Side-chain replacements in a minibinder against an HTH bat-type domain protein

The target was an HTH bat-type domain-containing protein from the TACK group.

Target sequence: MIEALLNIRIPELWVTPVTEEFDVEVSCQIGGYSTKAGWGSVTMKGEDGILDLAINKIRDHPSVGGVTVKARQPGSITFIVDVVKCRACEVLMKAKAFMVFPVSIHNGRMKWLLITDNNPTVGKIFDDLEKCSCNVRIERVTSFGGKGILTERQEELIRVALSSGFFDFPRKIGTIELARKLGISVSTLSEVLRATQRRIFAEYLHS

Starting binder sequence: GIEEVKKQLEEAAEEFVKENIEKIPMNTKFYLLPKAVEAADVLDANGVPEKDKGDLADFGMDYYMEVLAEALS

Co-folded model of the target and the binder:
Amino acid sequence: MIEALLNIRIPELWVTPVTEEFDVEVSCQIGGYSTKAGWGSVTMKGEDGILDLAINKIRDHPSVGGVTVKARQPGSITFIVDVVKCRACEVLMKAKAFMVFPVSIHNGRMKWLLITDNNPTVGKIFDDLEKCSCNVRIERVTSFGGKGILTERQEELIRVALSSGFFDFPRKIGTIELARKLGISVSTLSEVLRATQRRIFAEYLHS
Amino acid sequence: GIEEVKKQLEEAAEEFVKENIEKIPMNTKFYLLPKAVEAADVLDANGVPEKDKGDLADFGMDYYMEVLAEALS
């Protein structure tokens, strides 16, 4: 599997003007609620007066369907944002890739840490993002491995799952067939899936 | 039993779609991994033997996909 770090500016997304105009740091957790960007939780950090101005700009942005504030602390606001349209996000959703969370945004630039099945997948994502009028830089492409969560063997198993369409909608391969193809137990496959979830969807809000 | 496990998988799938339907259609790939892990956790919590885990995991995921497909239609 391949780990790719992209630096991307998405002109149509609310994070871009908000982080360019205001001195704020934005961190998005995508947890499977958002269809375009952000997990049910976004954390924005900055000076309190600036946070008030920034949240109002977010509510008014064309890409935003709604904002629900979940917590407010000095220097920090946590909220849920609904994104109504994002072509760049659709590219990611269609790709044979996972995004590692949280996603950091600073000065209109998002850091997308992607885990893909191979290098051609990274190239296709890059090309498709440029077609969406995004400015994209590939900062790093390395082998995904040895980060302490998955063994090399477990990484190979999840790579096969990803490339075989186990995570497609609709699925192209089921649990029994995938486990049989890999010559492993369903329990072993489940352990790899749990490890992958911990790495990719980081339980930052649950720790 | 097996029927109780199936009921738990069905209820989990229905609850997830009901609570999240307005957000699911555009980001379904990110939900498939959590749902597969959820199915595995339900099986483990019920002490499901290895021989039955595959069939029940696929039942849970297939049911989730059916509920989701119907909700999106």
């Amino acid at each position: 599997m391949i780990e790719a770090l992209l630096n991307i500016r998405i002109p149509e997304l609310w994070v871009t003007p908000v982080t360019e105009e205001f001195d704020v740091e934005v961190s998005c957790q995508i947890g499977g609620y958002s269809t375009k960007a952000g997990w049910g939780s976004v954390t924005m950090k900055g000076e309190d007066g600036i946070l008030d101005l920034a949240i109002n700009k977010i509510r008014d942005h064309p890409s935003v369907g709604g904002v629900t504030v979940k917590a407010r602390q000095p220097g920090s606001i946590t909220f849920i944002v609904d994104v109504v349209k994002c072509r760049a996000c659709e590219v990611l959703m269609k790709a044979k890739a996972f995004m590692v969370f949280p996603v950091s945004i600073h000065n209109g630039r998002m850091k997308w840490l992607l885990i893909t099945d191979n290098n051609p997948t990274v190239g296709k994502i890059f090309d498709d993002l440029e077609k969406c009028s995004c400015n994209v830089r590939i900062e790093r492409v390395t082998s995904f491995g040895g980060k302490g969560i998955l063994t090399e063997r477990q990484e190979e198993l999840i790579r096969v799952a990803l490339s075989s369409g186990f995570f497609d909608f609709p699925r192209k391969i089921g649990t029994i067939e995938l486990a049989r193809k890999l010559g492993i137990s369903v329990s072993t496959l489940s352990e790899v899936l749990r490890a992958t979830q911990r790495r990719i969807f980081a339980e930052y809000l649950h720790s | 039993g097996i029927e109780e496990v199936k009921k738990q998988l069905e209820e989990a799938a229905e609850e997830f779609v009901k609570e999240n339907i307005e957000k699911i259609p555009m980001n379904t790939k990110f939900y498939l991994l959590p749902k597969a892990v959820e199915a595995a956790d339900v099986l483990d919590a019920n002490g499901v033997p290895e021989k039955d885990k595959g069939d029940l995991a696929d039942f849970g995921m297939d049911y989730y996909m059916e509920v989701l497909a119907e909700a999106l239609s």

All structures and changes in binding described here were computed, not measured.

The mutant N20D/D58N was predicted to bind far more weakly than its parent, the starting design, and could not be placed reliably on the target. Binder Asp58, in helix 3, had formed a salt bridge with target Arg171 and hydrogen bonds to Thr175 and the Ile176 backbone. Asparagine has a similar shape but no charge, which probably mattered more than the change at binder Asn20, a residue without steady contact.

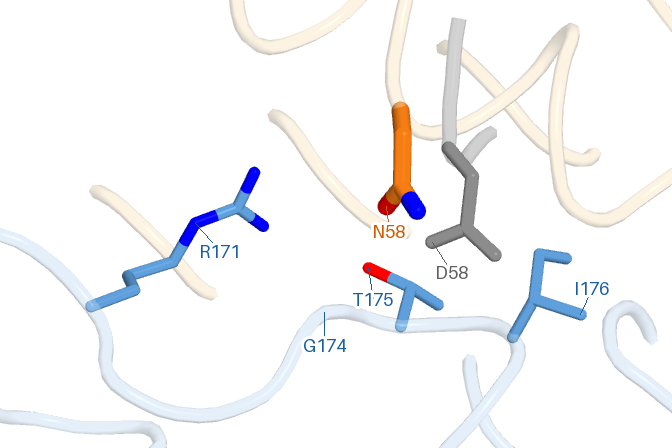
D58N beside target Arg171, Thr175 and Ile176, with the old side chain gray, the new one orange and target residues blue. In every panel, a dashed line is a polar contact in that particular model; the text follows the consensus of the predictions, so the two can differ.

Computed binding also went down sharply with D44F/D58A/M61R, leaving the pose uncertain. The binder lost the carboxylates that had paired with target Arg194 and Arg171. Replacing binder Met61, which had rested against Arg171, may also have set like charges side by side.

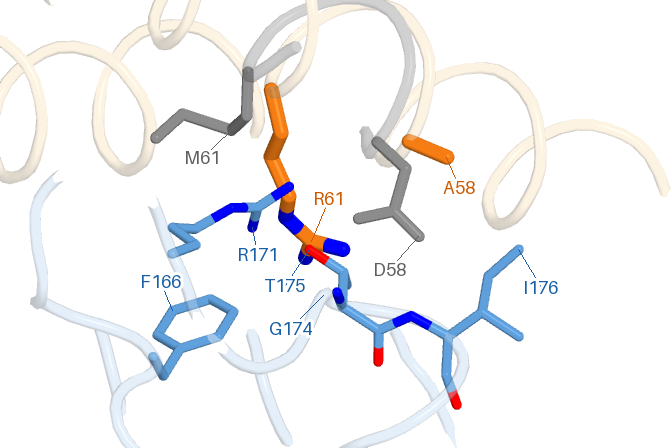
D58A and M61R, overlaid on the parent's pose, near target Arg171 and Thr175.

M26N/E50S/D58I greatly reduced predicted affinity and gave no dependable complex. Binder Glu50 had hydrogen-bonded to target Ser187 and the Val186 backbone. Serine was probably too short to do likewise, and isoleucine could not supply the polar contacts of Asp58. Binder Met26 had only grazed target Met93.

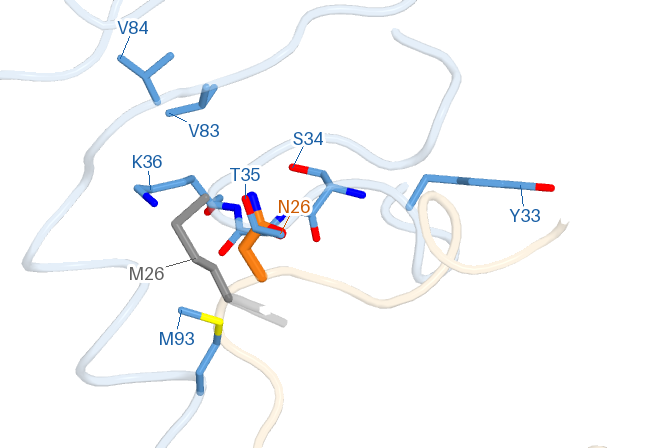
M26N, overlaid on the parent's pose, near target Tyr33 and Met93.

K53R/D58H was expected to be a much weaker binder, with no clear pose. Binder Lys53 had lain against target Val186 and hydrogen-bonded to Ser187. Arginine preserved its charge, whereas histidine removed the charge facing target Arg171, making D58H the likelier cause.

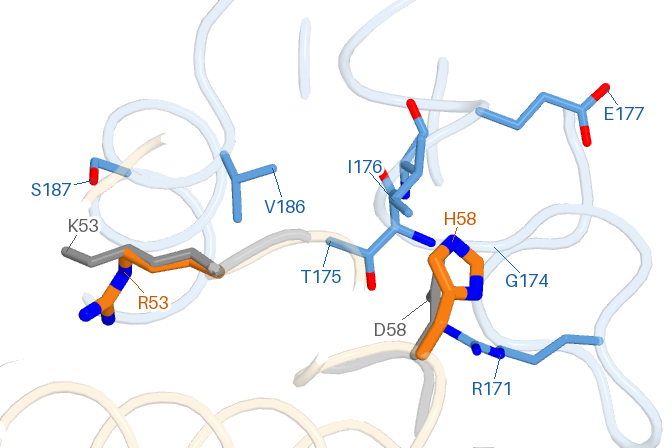
K53R and D58H, overlaid on the parent's pose, near target Arg171, Val186 and Ser187.

With K23W/M26H/A40Q, predicted binding fell steeply and the placement was again unreliable. Binder Lys23 and Met26, in helix 1, had been marginal contacts, and Ala40 had bonded to target Arg194 through its backbone, which glutamine also has. These contacts did not explain the loss.

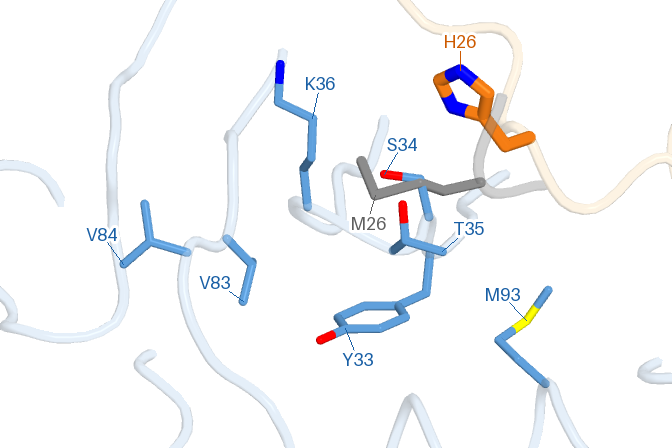
M26H near target Tyr33, Ser34 and Met93.

T28L/L32A was predicted to strengthen binding and became the parent. In binder helix 2, Leu28 kept threonine's contact with target Phe169, offering the ring a larger nonpolar surface. Ala32 still touched target Phe167 but no longer Asp168 or Phe169, and binder Leu33 lost contact with target Phe201. Redistributing bulk may have improved the fit, though neither replacement was tested alone.

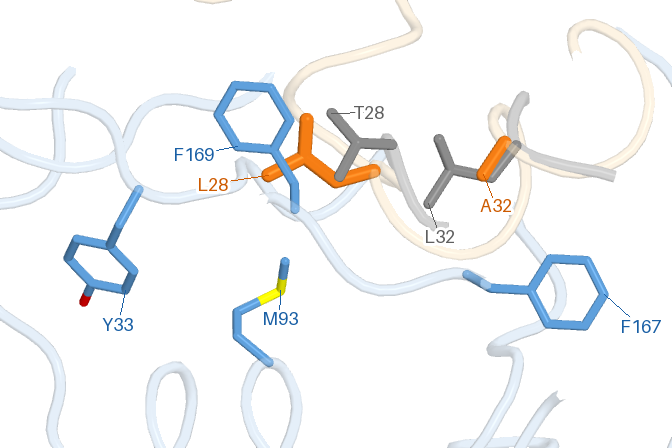
T28L and L32A near target Phe167 and Phe169, with the old binder overlaid on the new pose.

Predicted affinity decreased with E22Q/M65L. Binder Met65 had reached both target Phe169 and Arg171, but the shorter, branched leucine reached only Phe169. Binder Met26, Asn27 and Leu68 also lost contacts, suggesting a looser fit. Position 22 stayed peripheral.

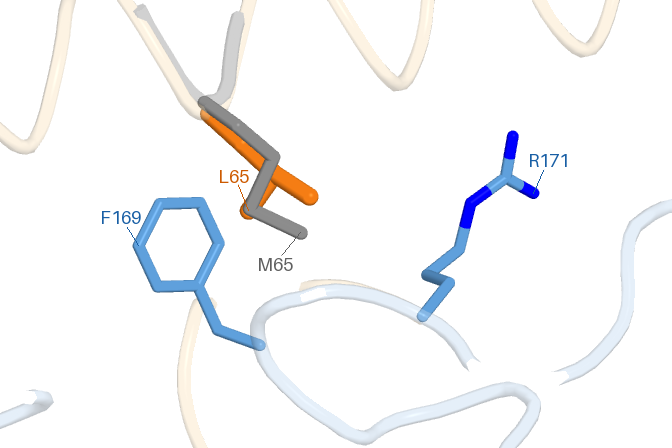
M65L near target Phe169 and Arg171, with the old binder overlaid on the new pose.

A32L/D41E/L72Y was predicted to weaken binding greatly. Binder Asp41 had formed a salt bridge with target Arg194, which glutamate hardly reached, so charge alone seemed insufficient without the proper length. The restored Leu32 gained nothing beyond target Phe167, Tyr72 only brushed target Trp39, and binder Asn27 and Leu68 lost contacts.

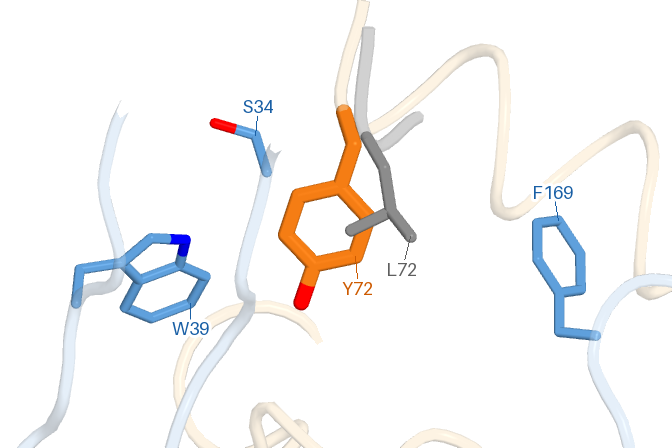
L72Y near target Ser34, Trp39 and Phe169.

For M26Q/L28F/G54T, computed binding dropped a long way and no pose could be trusted. In this parent, binder Met26 lay across a target sheet that included Ile30, Gly31 and Trp39, a surface perhaps less suited to polar glutamine. The larger residues at binder positions 28 and 54 may have crowded target Phe169 and Thr175, respectively.

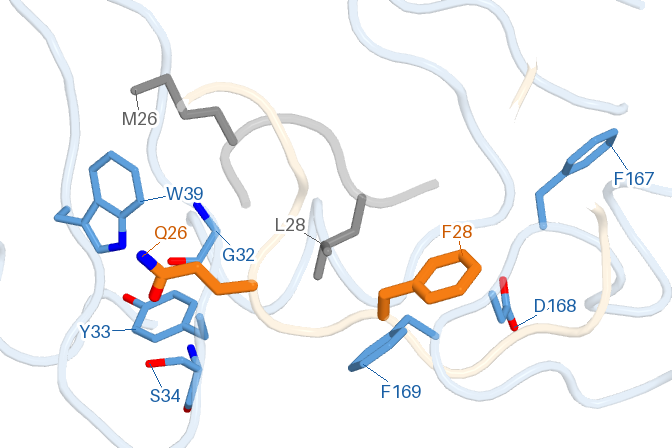
M26Q and L28F, overlaid on the parent's pose, near target Trp39 and Phe169.

Predicted binding was improved by K23F/K29H/M65Y, which became the next parent. Binder His29 traded lysine's salt bridge with target Asp168 for a hydrogen bond and settled among Lys96, Phe98 and Phe167, where a ring plausibly fitted well. Tyr65 kept methionine's contacts and added a hydrogen bond to the Asp168 backbone. Phe23 reached target Ser41, whereas lysine had had no steady partner. Any of these could have contributed.

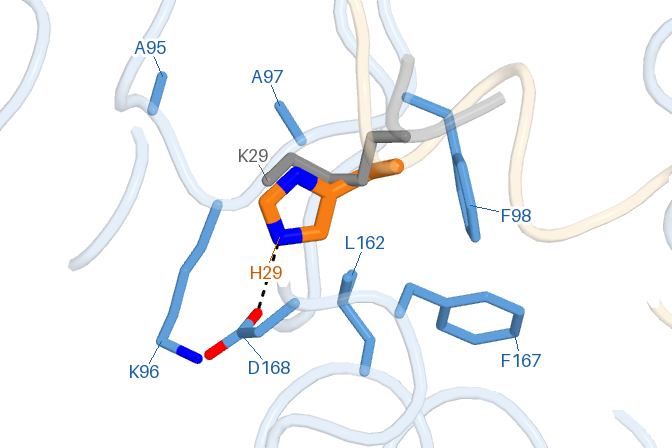
K29H among target Lys96, Phe98, Phe167 and Asp168.

Computed binding went down with M26Y/V37S. Binder Val37 had nestled against target Leu193, Arg194 and Gln197. Serine hydrogen-bonded to the Leu193 backbone but offered less nonpolar surface and lost Gln197. Tyr26 gave up methionine's contact with target Ile30 and only skimmed Met93 and Met99. New contacts by binder Phe30 and Pro34 apparently did not compensate.

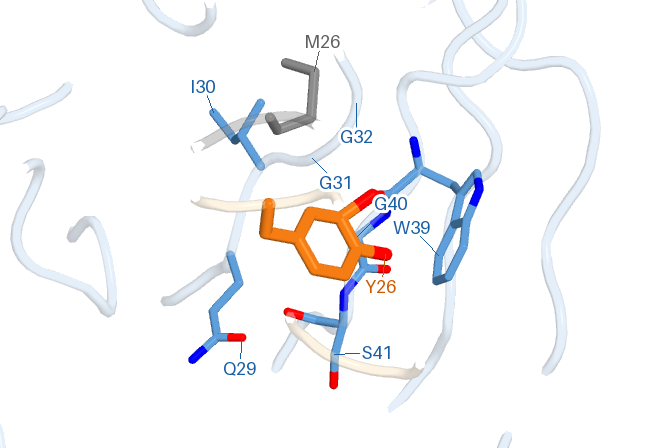
M26Y near target Ile30, Gly31 and Trp39.

E50K/G54Y/A69S was expected to bind much more weakly, and its position on the target was unresolved. Binder Glu50 had met the backbone of target Val186 and Ser187 at the start of a helix, where exposed NH groups favor a carboxylate over lysine. Tyrosine may also have been too large for binder position 54. Ala69 had made little contact.

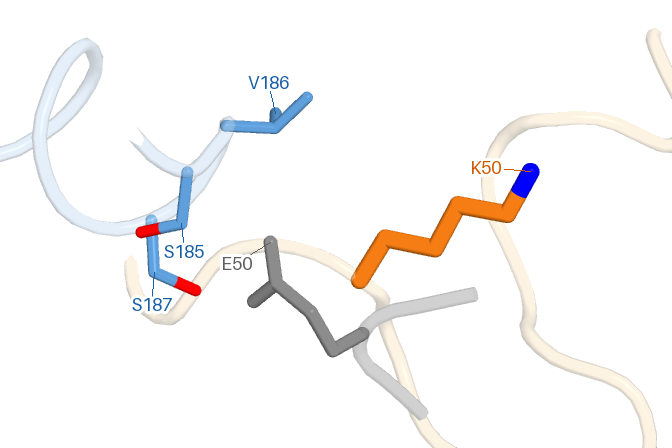
E50K, overlaid on the parent's pose, beside target Ser185, Val186 and Ser187.

A large decrease in predicted affinity followed E50A/L68Y, again without a reliable complex. Alanine could not accept the hydrogen bonds of binder Glu50, consistent with the other losses involving this position. However, replacing binder Leu68 could also have disturbed its fit against target Phe169.

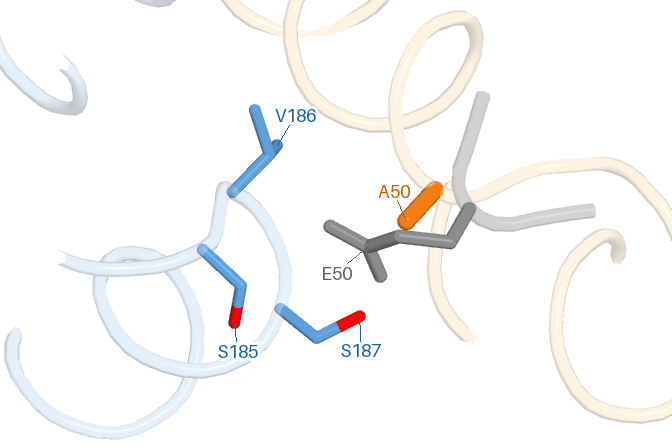
E50A, overlaid on the parent's pose, beside target Ser185, Val186 and Ser187.

E22P/P34Q/A40F was predicted to strengthen binding greatly and was carried forward. All three positions had been marginal contacts. Binder Phe40 now covered target Val186, Ser190 and Leu193, a largely nonpolar patch beyond alanine's reach. Gln34 hydrogen-bonded to target Gln197 and leaned on Phe201, while Pro22 met target Trp39. Binder Phe30 and Ala69 also gained contacts. The benefit probably came from filling unused space, but could not be assigned to one replacement.

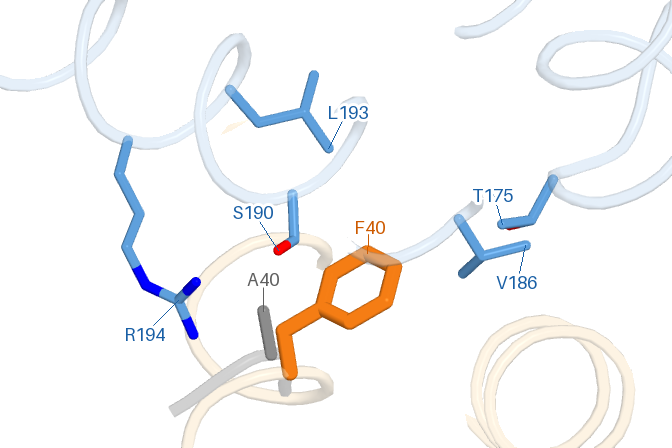
A40F beside target Val186, Ser190 and Leu193.

With F23W/D58I/Y65V, computed binding went down markedly and the pose became doubtful. Isoleucine removed the salt bridge from binder Asp58 to target Arg171, and valine lacked the hydroxyl with which Tyr65 could reach the target Asp168 backbone. Tryptophan may also have fitted poorly where binder Phe23 had met target Gln29 and Trp39.

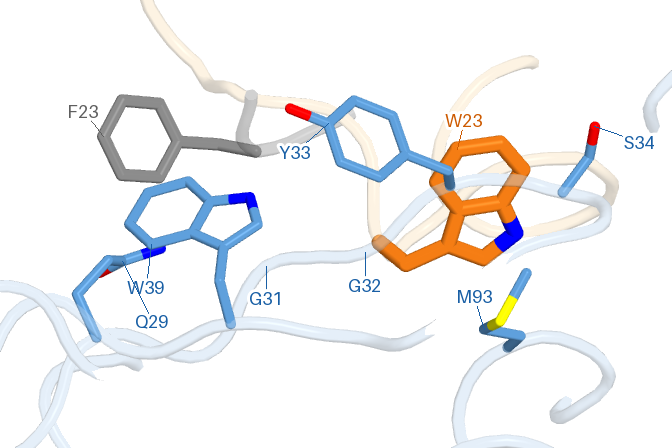
F23W, overlaid on the parent's pose, near target Gln29 and Trp39.

N27G/Q34T/Y65Q was expected to be a far weaker binder and yielded no convincing pose. Binder Asn27, in a loop, had hydrogen-bonded to the target Met99 backbone and touched Phe101, and glycine removed that side chain. Threonine was probably too short to copy the bond from binder Gln34 to target Gln197, and Gln65 offered no ring to target Phe169 and Arg171.

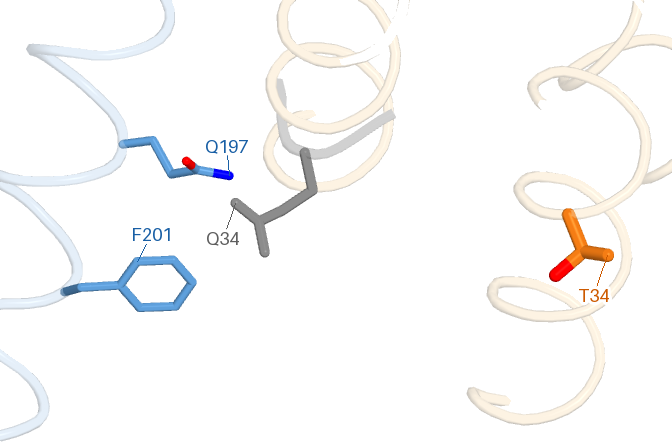
Q34T, overlaid on the parent's pose, beside target Gln197 and Phe201.

The best design overall combined E22P/K23F/T28L/K29H/L32A/P34Q/A40F/M65Y. It had a confidently modelled interface and was predicted to bind far more strongly than the starting design.

Final binder sequence: GIEEVKKQLEEAAEEFVKENIPFIPMNLHFYALQKAVEAFDVLDANGVPEKDKGDLADFGMDYYYEVLAEALS

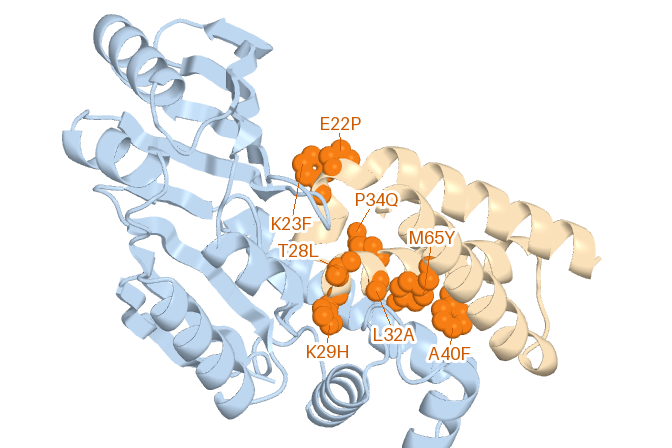
The final complex, with the target pale blue, the binder pale orange and the replaced side chains as orange spheres.

For this target, the predictions favored a nonpolar center along binder helix 2. Leu28 and a small Ala32 faced target Phe169 and Phe167, while Phe30, Leu33, Val37 and Phe40 covered the target helix running from Val186 to Tyr204. Residues that combined close contact with hydrogen bonding were favored at Asn27, His29, Gln34 and Tyr65, and nonpolar ones at Pro22, Phe23 and Met26.

Around this center, the predictions favored binder carboxylates: Asp41 and Asp44 for target Arg194, Asp58 and Asp62 for Arg171, and Glu50 for the backbone at Val186 and Ser187. Every mutant that replaced Asp58, Glu50 or Met26 had lower predicted binding, as did those that lengthened Asp41, enlarged Gly54 or made Val37 polar. Such changes seemed best avoided, although each came with other replacements and its individual cost remained an inference.